The target was an AtaL-like protein from Flavobacteriaceae, possibly a single domain of it. Its binding site combined a largely hydrophobic set of strand residues with a flanking helix and several loops. The binding described here, structures and outcomes alike, was predicted by computation and was not measured in any assay.

Target sequence: MTNSTIVSNQVKIETTESKLWTLLVDKIRHPEKYISEVLEVEIVSDKDNVVHRKMLIQRGDGKKTIEELITWNEDTGTVMFKMINDPVVNGYVVNQILGTANDLYLDYTMNWFTKDGSPLPKEQMQIAITNACEHTKQIVEEQ

Starting design, a 63-residue minibinder: DPSESVEDIFERIKSILAGMSNKDIKKAAEEFVEEAKKNSKDDKELKSALAALLVVLEYLFIY

The predicted pose of the binder on its target:
Amino acid sequence: MTNSTIVSNQVKIETTESKLWTLLVDKIRHPEKYISEVLEVEIVSDKDNVVHRKMLIQRGDGKKTIEELITWNEDTGTVMFKMINDPVVNGYVVNQILGTANDLYLDYTMNWFTKDGSPLPKEQMQIAITNACEHTKQIVEEQ
Amino acid sequence: DPSESVEDIFERIKSILAGMSNKDIKKAAEEFVEEAKKNSKDDKELKSALAALLVVLEYLFIY
Repeated sequence: MTNSTIVSNQVKIETTESKLWTLLVDKIRHPEKYISEVLEVEIVSDKDNVVHRKMLIQRGDGKKTIEELITWNEDTGTVMFKMINDPVVNGYVVNQILGTANDLYLDYTMNWFTKDGSPLPKEQMQIAITNACEHTKQIVEEQ
Repeated sequence: DPSESVEDIFERIKSILAGMSNKDIKKAAEEFVEEAKKNSKDDKELKSALAALLVVLEYLFIY
């Protein structure tokens, strides 16, 4: 039995959709430009609108390899990060552009579950997704 | 990681939180640890709760 935990955050974007989309796509192949803890990025494969990415990230005194399958659709303004090979957690994160040129929003949604059915810490997940979404807003609006 | 002990997971969490500048996530994580210690019926359940927290902390800010 799977106990999915879903958290999301939506922010208003005070710049163009083109700039936002360009940033979201650039983060797929070049997360090190936006995330200071990224030590190494390996693009294992990049074809057919799917990127298989491994990232080595500094966390505390240690390091973590994060492995994802990432796909995107410009027509829908969607980037999806599917977690793979994590021994504890499965799930995905979606970056979704919403609205119109005069009323543009960015939604980040995280949908995760533990492989053993135990509950996830929803409050900590909410803080994480809120901070990530707000950080992207800050970066894109400074361009 | 299934091979890590409860103590190993806890030390990893402590290491991440020691460098955490975001006071809200640090406080929320510490409260989660205390609740897991109180509410877990055995070490297996405690390990599962702490492992889940660790993954969330490891994935912070990468999106």

The binder's second helix lay against target Gln124 and Ile127, its third helix met target Val88, Trp112 and Pro121, and its C-terminal tail reached the strands. Each candidate was made from the best design so far, termed the parent, and compared with it.

Following A29S and I62L, the binder was predicted to bind the target more strongly. Ser29 gained a hydrogen bond to target Gln124. Ile62 had packed on target Met55 and Ile66, whereas Leu62 met Ile35, Ile57 and Ile66, suggesting that branching farther from the backbone suited this hydrophobic patch. Either mutation could have contributed, and this candidate became the parent.

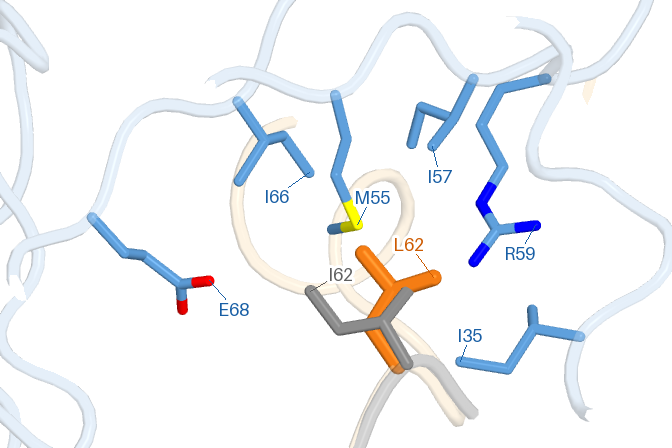
I62L is shown with target Ile35, Met55, Ile57 and Ile66, with the old side chain gray, the new one orange and target residues blue. The close-ups each come from a single predicted structure, whose polar contacts are dashed; the text follows the consensus of the predictions, so the two can differ.

The next candidate carried D24E, F61G and Y63W, and its predicted affinity went up. The longer Glu24 reached target Ile127, while Gly61 gave up packing on target Ala128 and Asn131. Trp63 lost the tyrosine's hydrogen bond to target Glu68 but kept target Phe81 and Val93 and added Met110, Trp112, Ile129 and Ala132. The larger ring plausibly filled this pocket better, although it was not tested alone. Ser29 lost its hydrogen bond. All three mutations passed into the new parent.

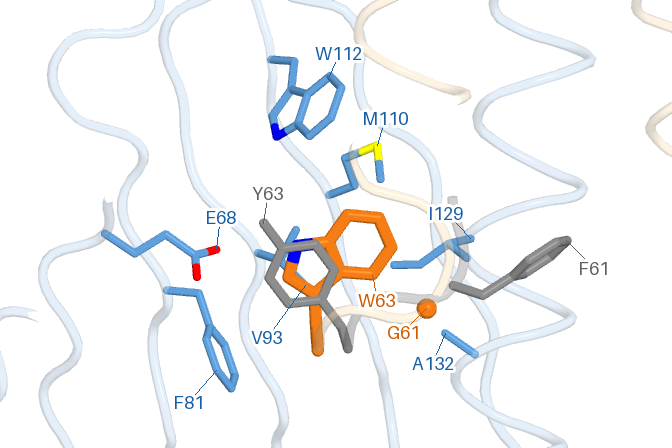
Y63W and F61G are shown with target Phe81, Val93, Met110, Trp112, Ile129 and Ala132.

A28S, F32Y and Y59H, compared with the parent, produced roughly equivalent predicted binding. Ser28 added hydrogen bonds to target Glu123 and Gln124, and Tyr32 packed as phenylalanine had. His59 stayed against target Ile66, Met83 and Trp112 but lost the tyrosine's hydrogen bond to Asp86. The polar changes may have offset each other, and the parent was retained.

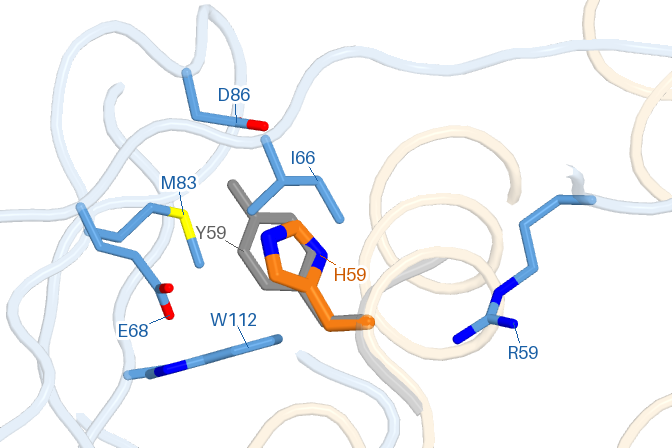
Y59H is shown with target Ile66, Met83, Asp86 and Trp112.

After R12K and L60M, the binder was expected to bind about as strongly as before. Arg12 had only grazed the target, and Lys12 made no lasting contact. Met60 preserved the backbone hydrogen bond to target Arg59 and the packing on Ala128, and also reached Asn131. Neither mutation was kept.

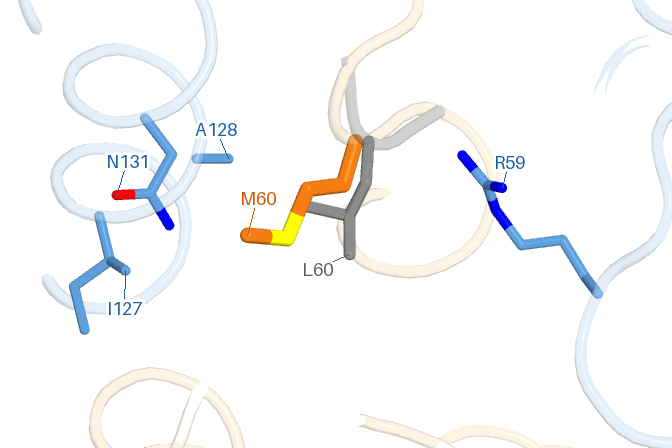
L60M is shown with target Arg59, Ala128 and Asn131.

With Y59H and L60R, predicted affinity fell sharply, and the binder could not be placed reliably on the target. Because His59 had been tolerated earlier, suspicion fell on Arg60, which would have brought a positive charge near target Arg59. The parent stood.

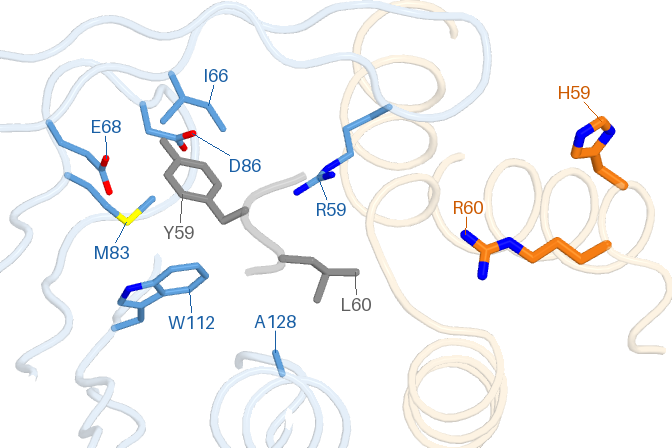
Y59H and L60R, overlaid on the parent's pose, are shown with target Arg59, Asp86 and Ala128.

L62I with W63F produced much looser predicted binding than the parent and was discarded. Ile62 lost target Ile57 and the backbone hydrogen bond that Leu62 made to target Arg53. Phe63 remained in the pocket but lost target Phe81 and the backbone hydrogen bond to Tyr108. Either set of losses could have loosened the tail.

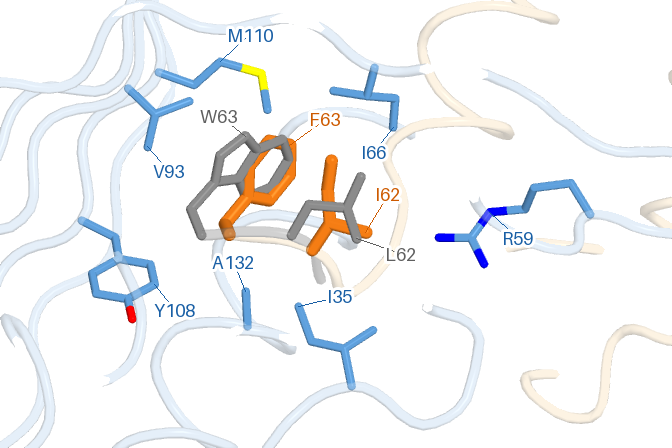
W63F and L62I are shown with target Ile35, Ile66, Val93, Tyr108 and Met110.

Following N22T, V55S and W63F, the binder was predicted to bind far more weakly, and the candidate was dropped. Position 22 had little contact before or after. Ser55 kept target Val89 but lost Val88 and Trp112, while Phe63 no longer reached target Met110, Trp112, Ile129 or Ala132. Both changes removed hydrophobic bulk, a likely reason for the decline.

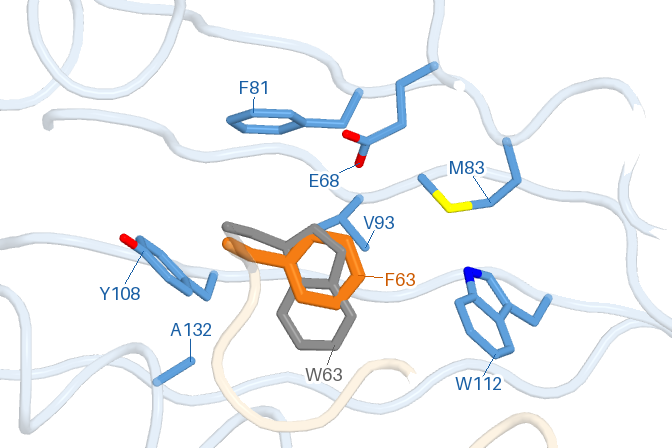
W63F is shown with target Phe81, Met83, Val93, Trp112 and Ala132.

For F32R and A52S, predicted affinity stayed about level, leaving the parent in place. Arg32 lay on target Pro121 and Gln124, presumably using its aliphatic stem in place of the ring. Ser52, like alanine, only skirted target Val88, Thr114 and the loop around Leu120.

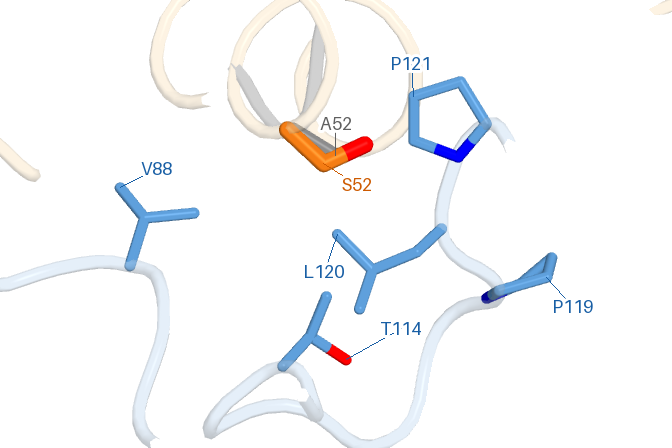
A52S is shown with target Val88, Thr114, Pro119, Leu120 and Pro121.

Relative to the parent, I16A, F32Q and L60P gave much looser predicted binding and were set aside. Ala16 lost target Arg59, and Gln32 traded packing on target Gln124 for a hydrogen bond. Pro60 moved from target Ala128 to Ile57, and binder residues 58 and 60 both lost their backbone hydrogen bonds to target Arg59. Proline lacks an amide hydrogen and restricts the backbone, so it may have disrupted this pairing.

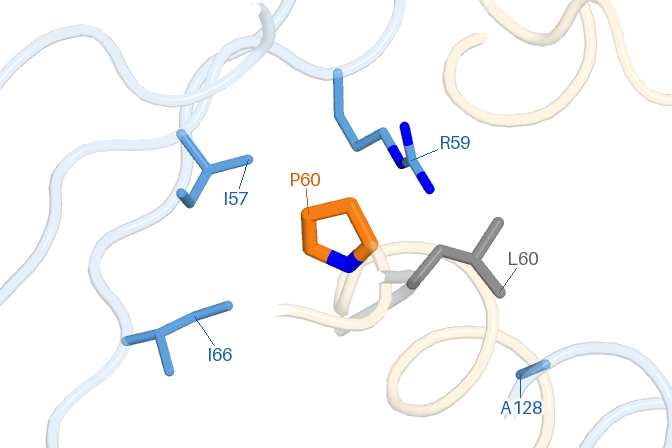
L60P is shown with target Ile57, Arg59, Ile66 and Ala128.

After A52Y and L60I, the binder was expected to bind more weakly, and the parent was kept. Ile60 retained leucine's contacts. Tyr52 packed on target Val88, Thr114, Ser118 and Leu120 and hydrogen-bonded to Asp116, but binder Ser48, Ala51 and Leu53 each lost a contact. The large ring may have displaced its neighbors.

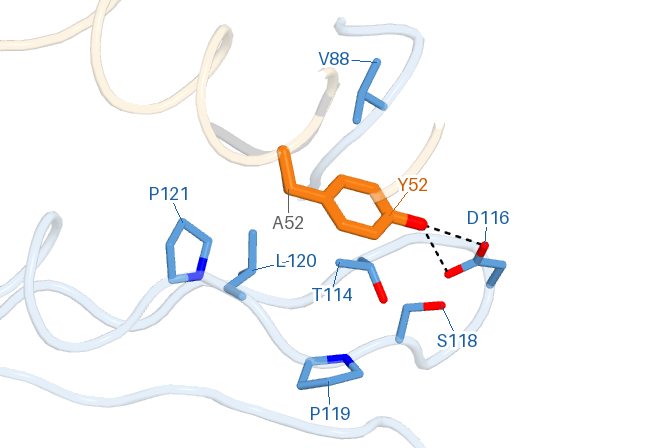
A52Y is shown with target Val88, Thr114, Asp116, Ser118 and Leu120.

The candidate bearing E58L and L62I showed a large drop in predicted affinity and was not pursued. Leu58 still packed on target Lys64 but could not form glutamate's salt bridge with it. Ile62 again lost target Ile57 and the backbone hydrogen bond to Arg53, consistent with a poorer fit than leucine.

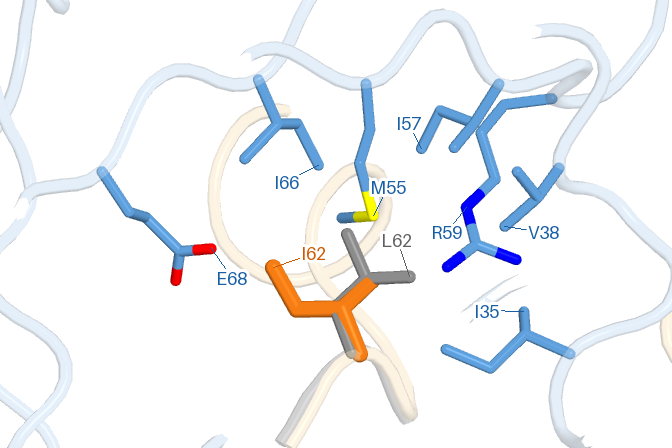
L62I is shown with target Ile35, Met55, Ile57 and Ile66.

L53M, L60I and L62H together produced far looser predicted binding than the parent, which was retained. Met53 kept target Pro121 but lost Gln124, and Ile60 changed no contacts. His62 touched the same hydrophobic residues as leucine but lost the backbone hydrogen bond to target Arg53. Burying its polar ring may also have been costly.

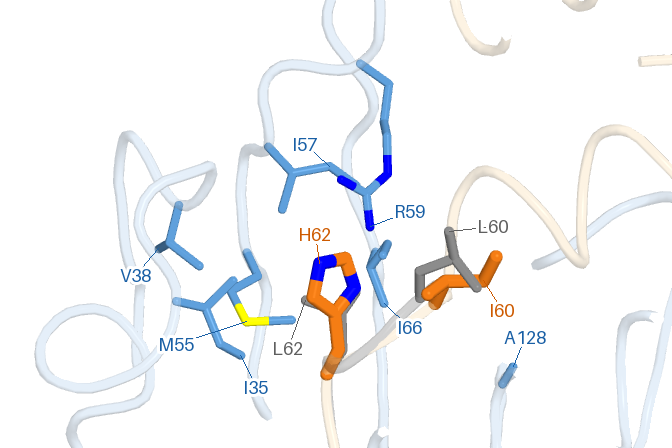
L62H and L60I are shown with target Ile35, Met55, Ile57, Ile66 and Ala128.

Following V56Q, E58D and L62D, the binder was predicted to bind much more weakly, so none was adopted. Gln56 added target Met110 and Trp112 but placed an amide among nonpolar groups. Asp58 kept the salt bridge to target Lys64. Asp62 paired with target Arg53, yet lost Ile35, Ile57 and Ile66 and approached the like-charged Glu68, probably an unfavorable exchange.

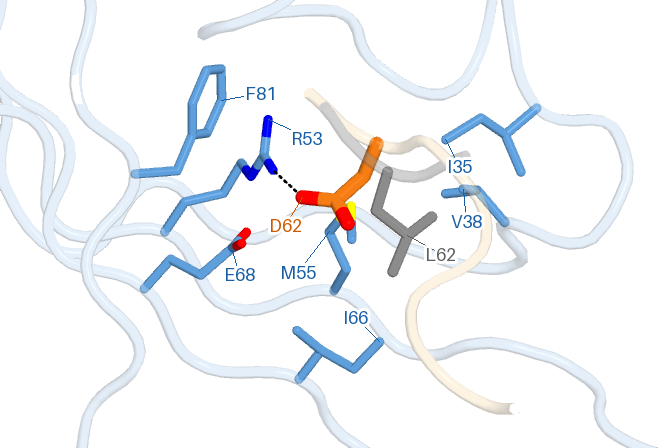
L62D is shown with target Ile35, Arg53, Met55, Ile66 and Glu68.

With A51S and L62F, predicted affinity went down and the parent stood. Ser51 stayed on target Val88. Phe62 kept all of leucine's contacts and added target Glu37, Val38 and Arg59. The contacts did not explain the decline, although the ring may have crowded the patch.

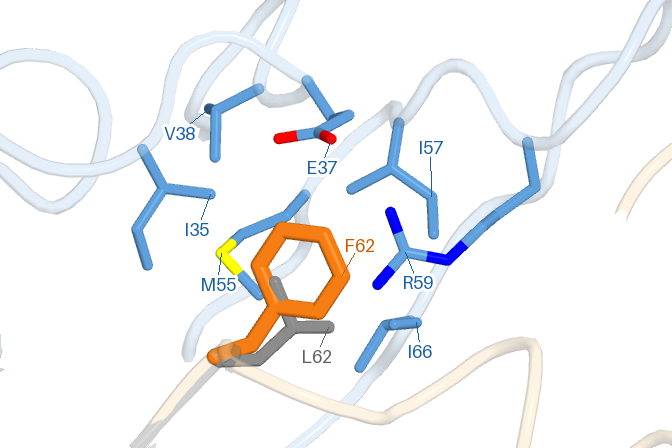
L62F is shown with target Ile35, Glu37, Val38, Ile57 and Arg59.

E58T with L62F, compared with the parent, gave much looser predicted binding and was discarded. Phe62 sat as in the preceding candidate, while Thr58 lost the salt bridge to target Lys64, and binder Glu24, Phe32 and Val55 each lost a packing contact. The steeper decline suggested that the charge at position 58 mattered.

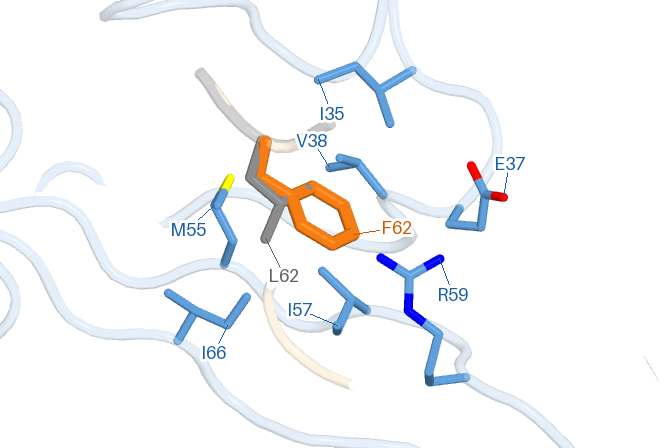
L62F is shown with target Ile35, Val38, Met55, Ile57 and Ile66.

After E24P and S29P, the binder was expected to bind far more weakly, and neither was kept. Pro24 only brushed target Ile127, where glutamate had packed, and Pro29 lost serine's marginal contact with target Gln124. Binder Ala28 also left target Gln124, and binder Phe32 left target Pro121, as might follow if the prolines distorted the second helix.

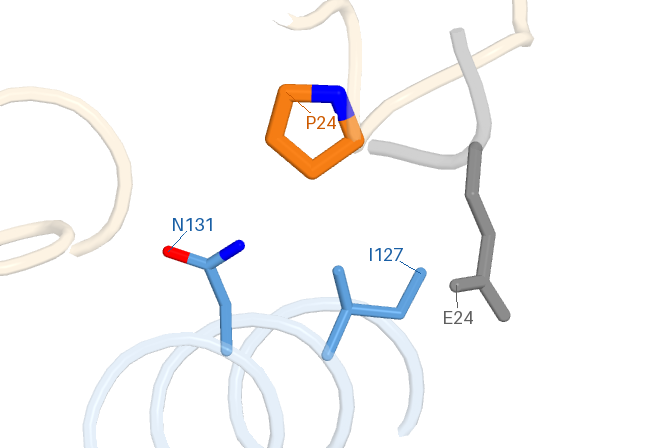
E24P is shown with target Ile127 and Asn131.

For E24Q and I25T, predicted affinity fell, leaving the parent unchanged. Gln24 still packed on target Ile127, but the smaller, more polar Thr25 scarcely reached it. The loss of isoleucine's hydrophobic contact seemed the likelier cause.

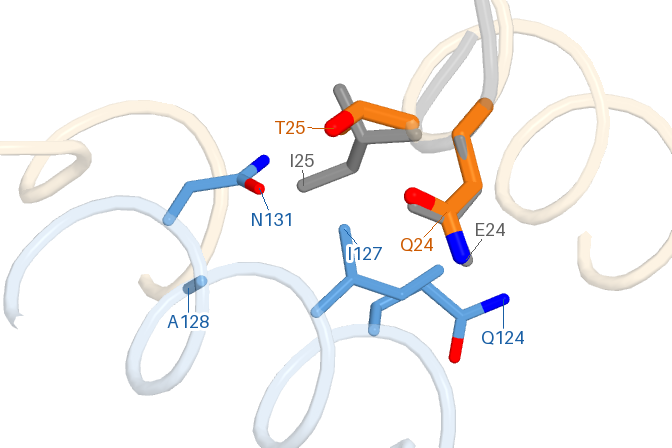
I25T and E24Q are shown with target Gln124, Ile127, Ala128 and Asn131.

L53E and V56T produced much looser predicted binding than the parent and were not adopted. The pose shifted: both positions left target Pro121 and Gln124, and Thr56 also left target Met125, merely grazing Arg59. Polar groups on this face of the third helix probably prevented it from seating.

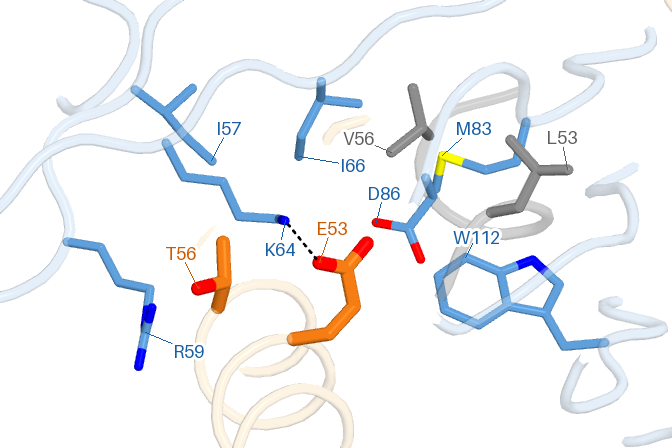
V56T and L53E are shown with target Ile57, Arg59, Lys64 and Trp112, with the parent overlaid on the new pose.

The best design was the second candidate, carrying D24E, A29S, F61G, I62L and Y63W. It was predicted to bind far better than the starting design, with a confidently modelled interface.

Final sequence: DPSESVEDIFERIKSILAGMSNKEIKKASEEFVEEAKKNSKDDKELKSALAALLVVLEYLGLW

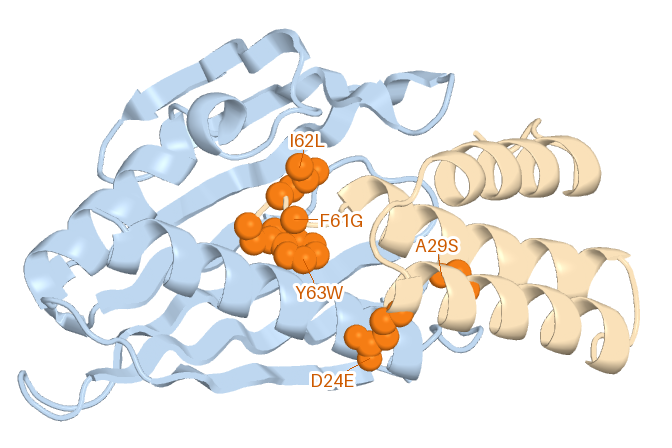
The final complex is shown with the target pale blue, the binder pale orange and the side chains that differ from the start as orange spheres.

Although mutations were always tested in combination, the predictions favored a hydrophobic tail: tryptophan at binder position 63, in the pocket lined by target Phe81, Val93, Met110 and Trp112, and leucine at 62, against target Ile35, Met55, Ile57 and Ile66. They favored leucine or methionine at 60, a backbone able to hydrogen-bond to target Arg59, and an acidic residue at 58 facing target Lys64. On the helices they favored aliphatic side chains at 53, 55 and 56 against target Val88, Trp112 and Pro121, isoleucine at 25 against target Ile127, and a small residue at 52. Position 32 tolerated tyrosine or arginine, and 59 tolerated histidine in one setting. The predictions argued against a smaller ring at 63, each alternative to leucine tried at 62, arginine or proline at 60, prolines in the second helix, and polar replacements at 53, 55 and 56.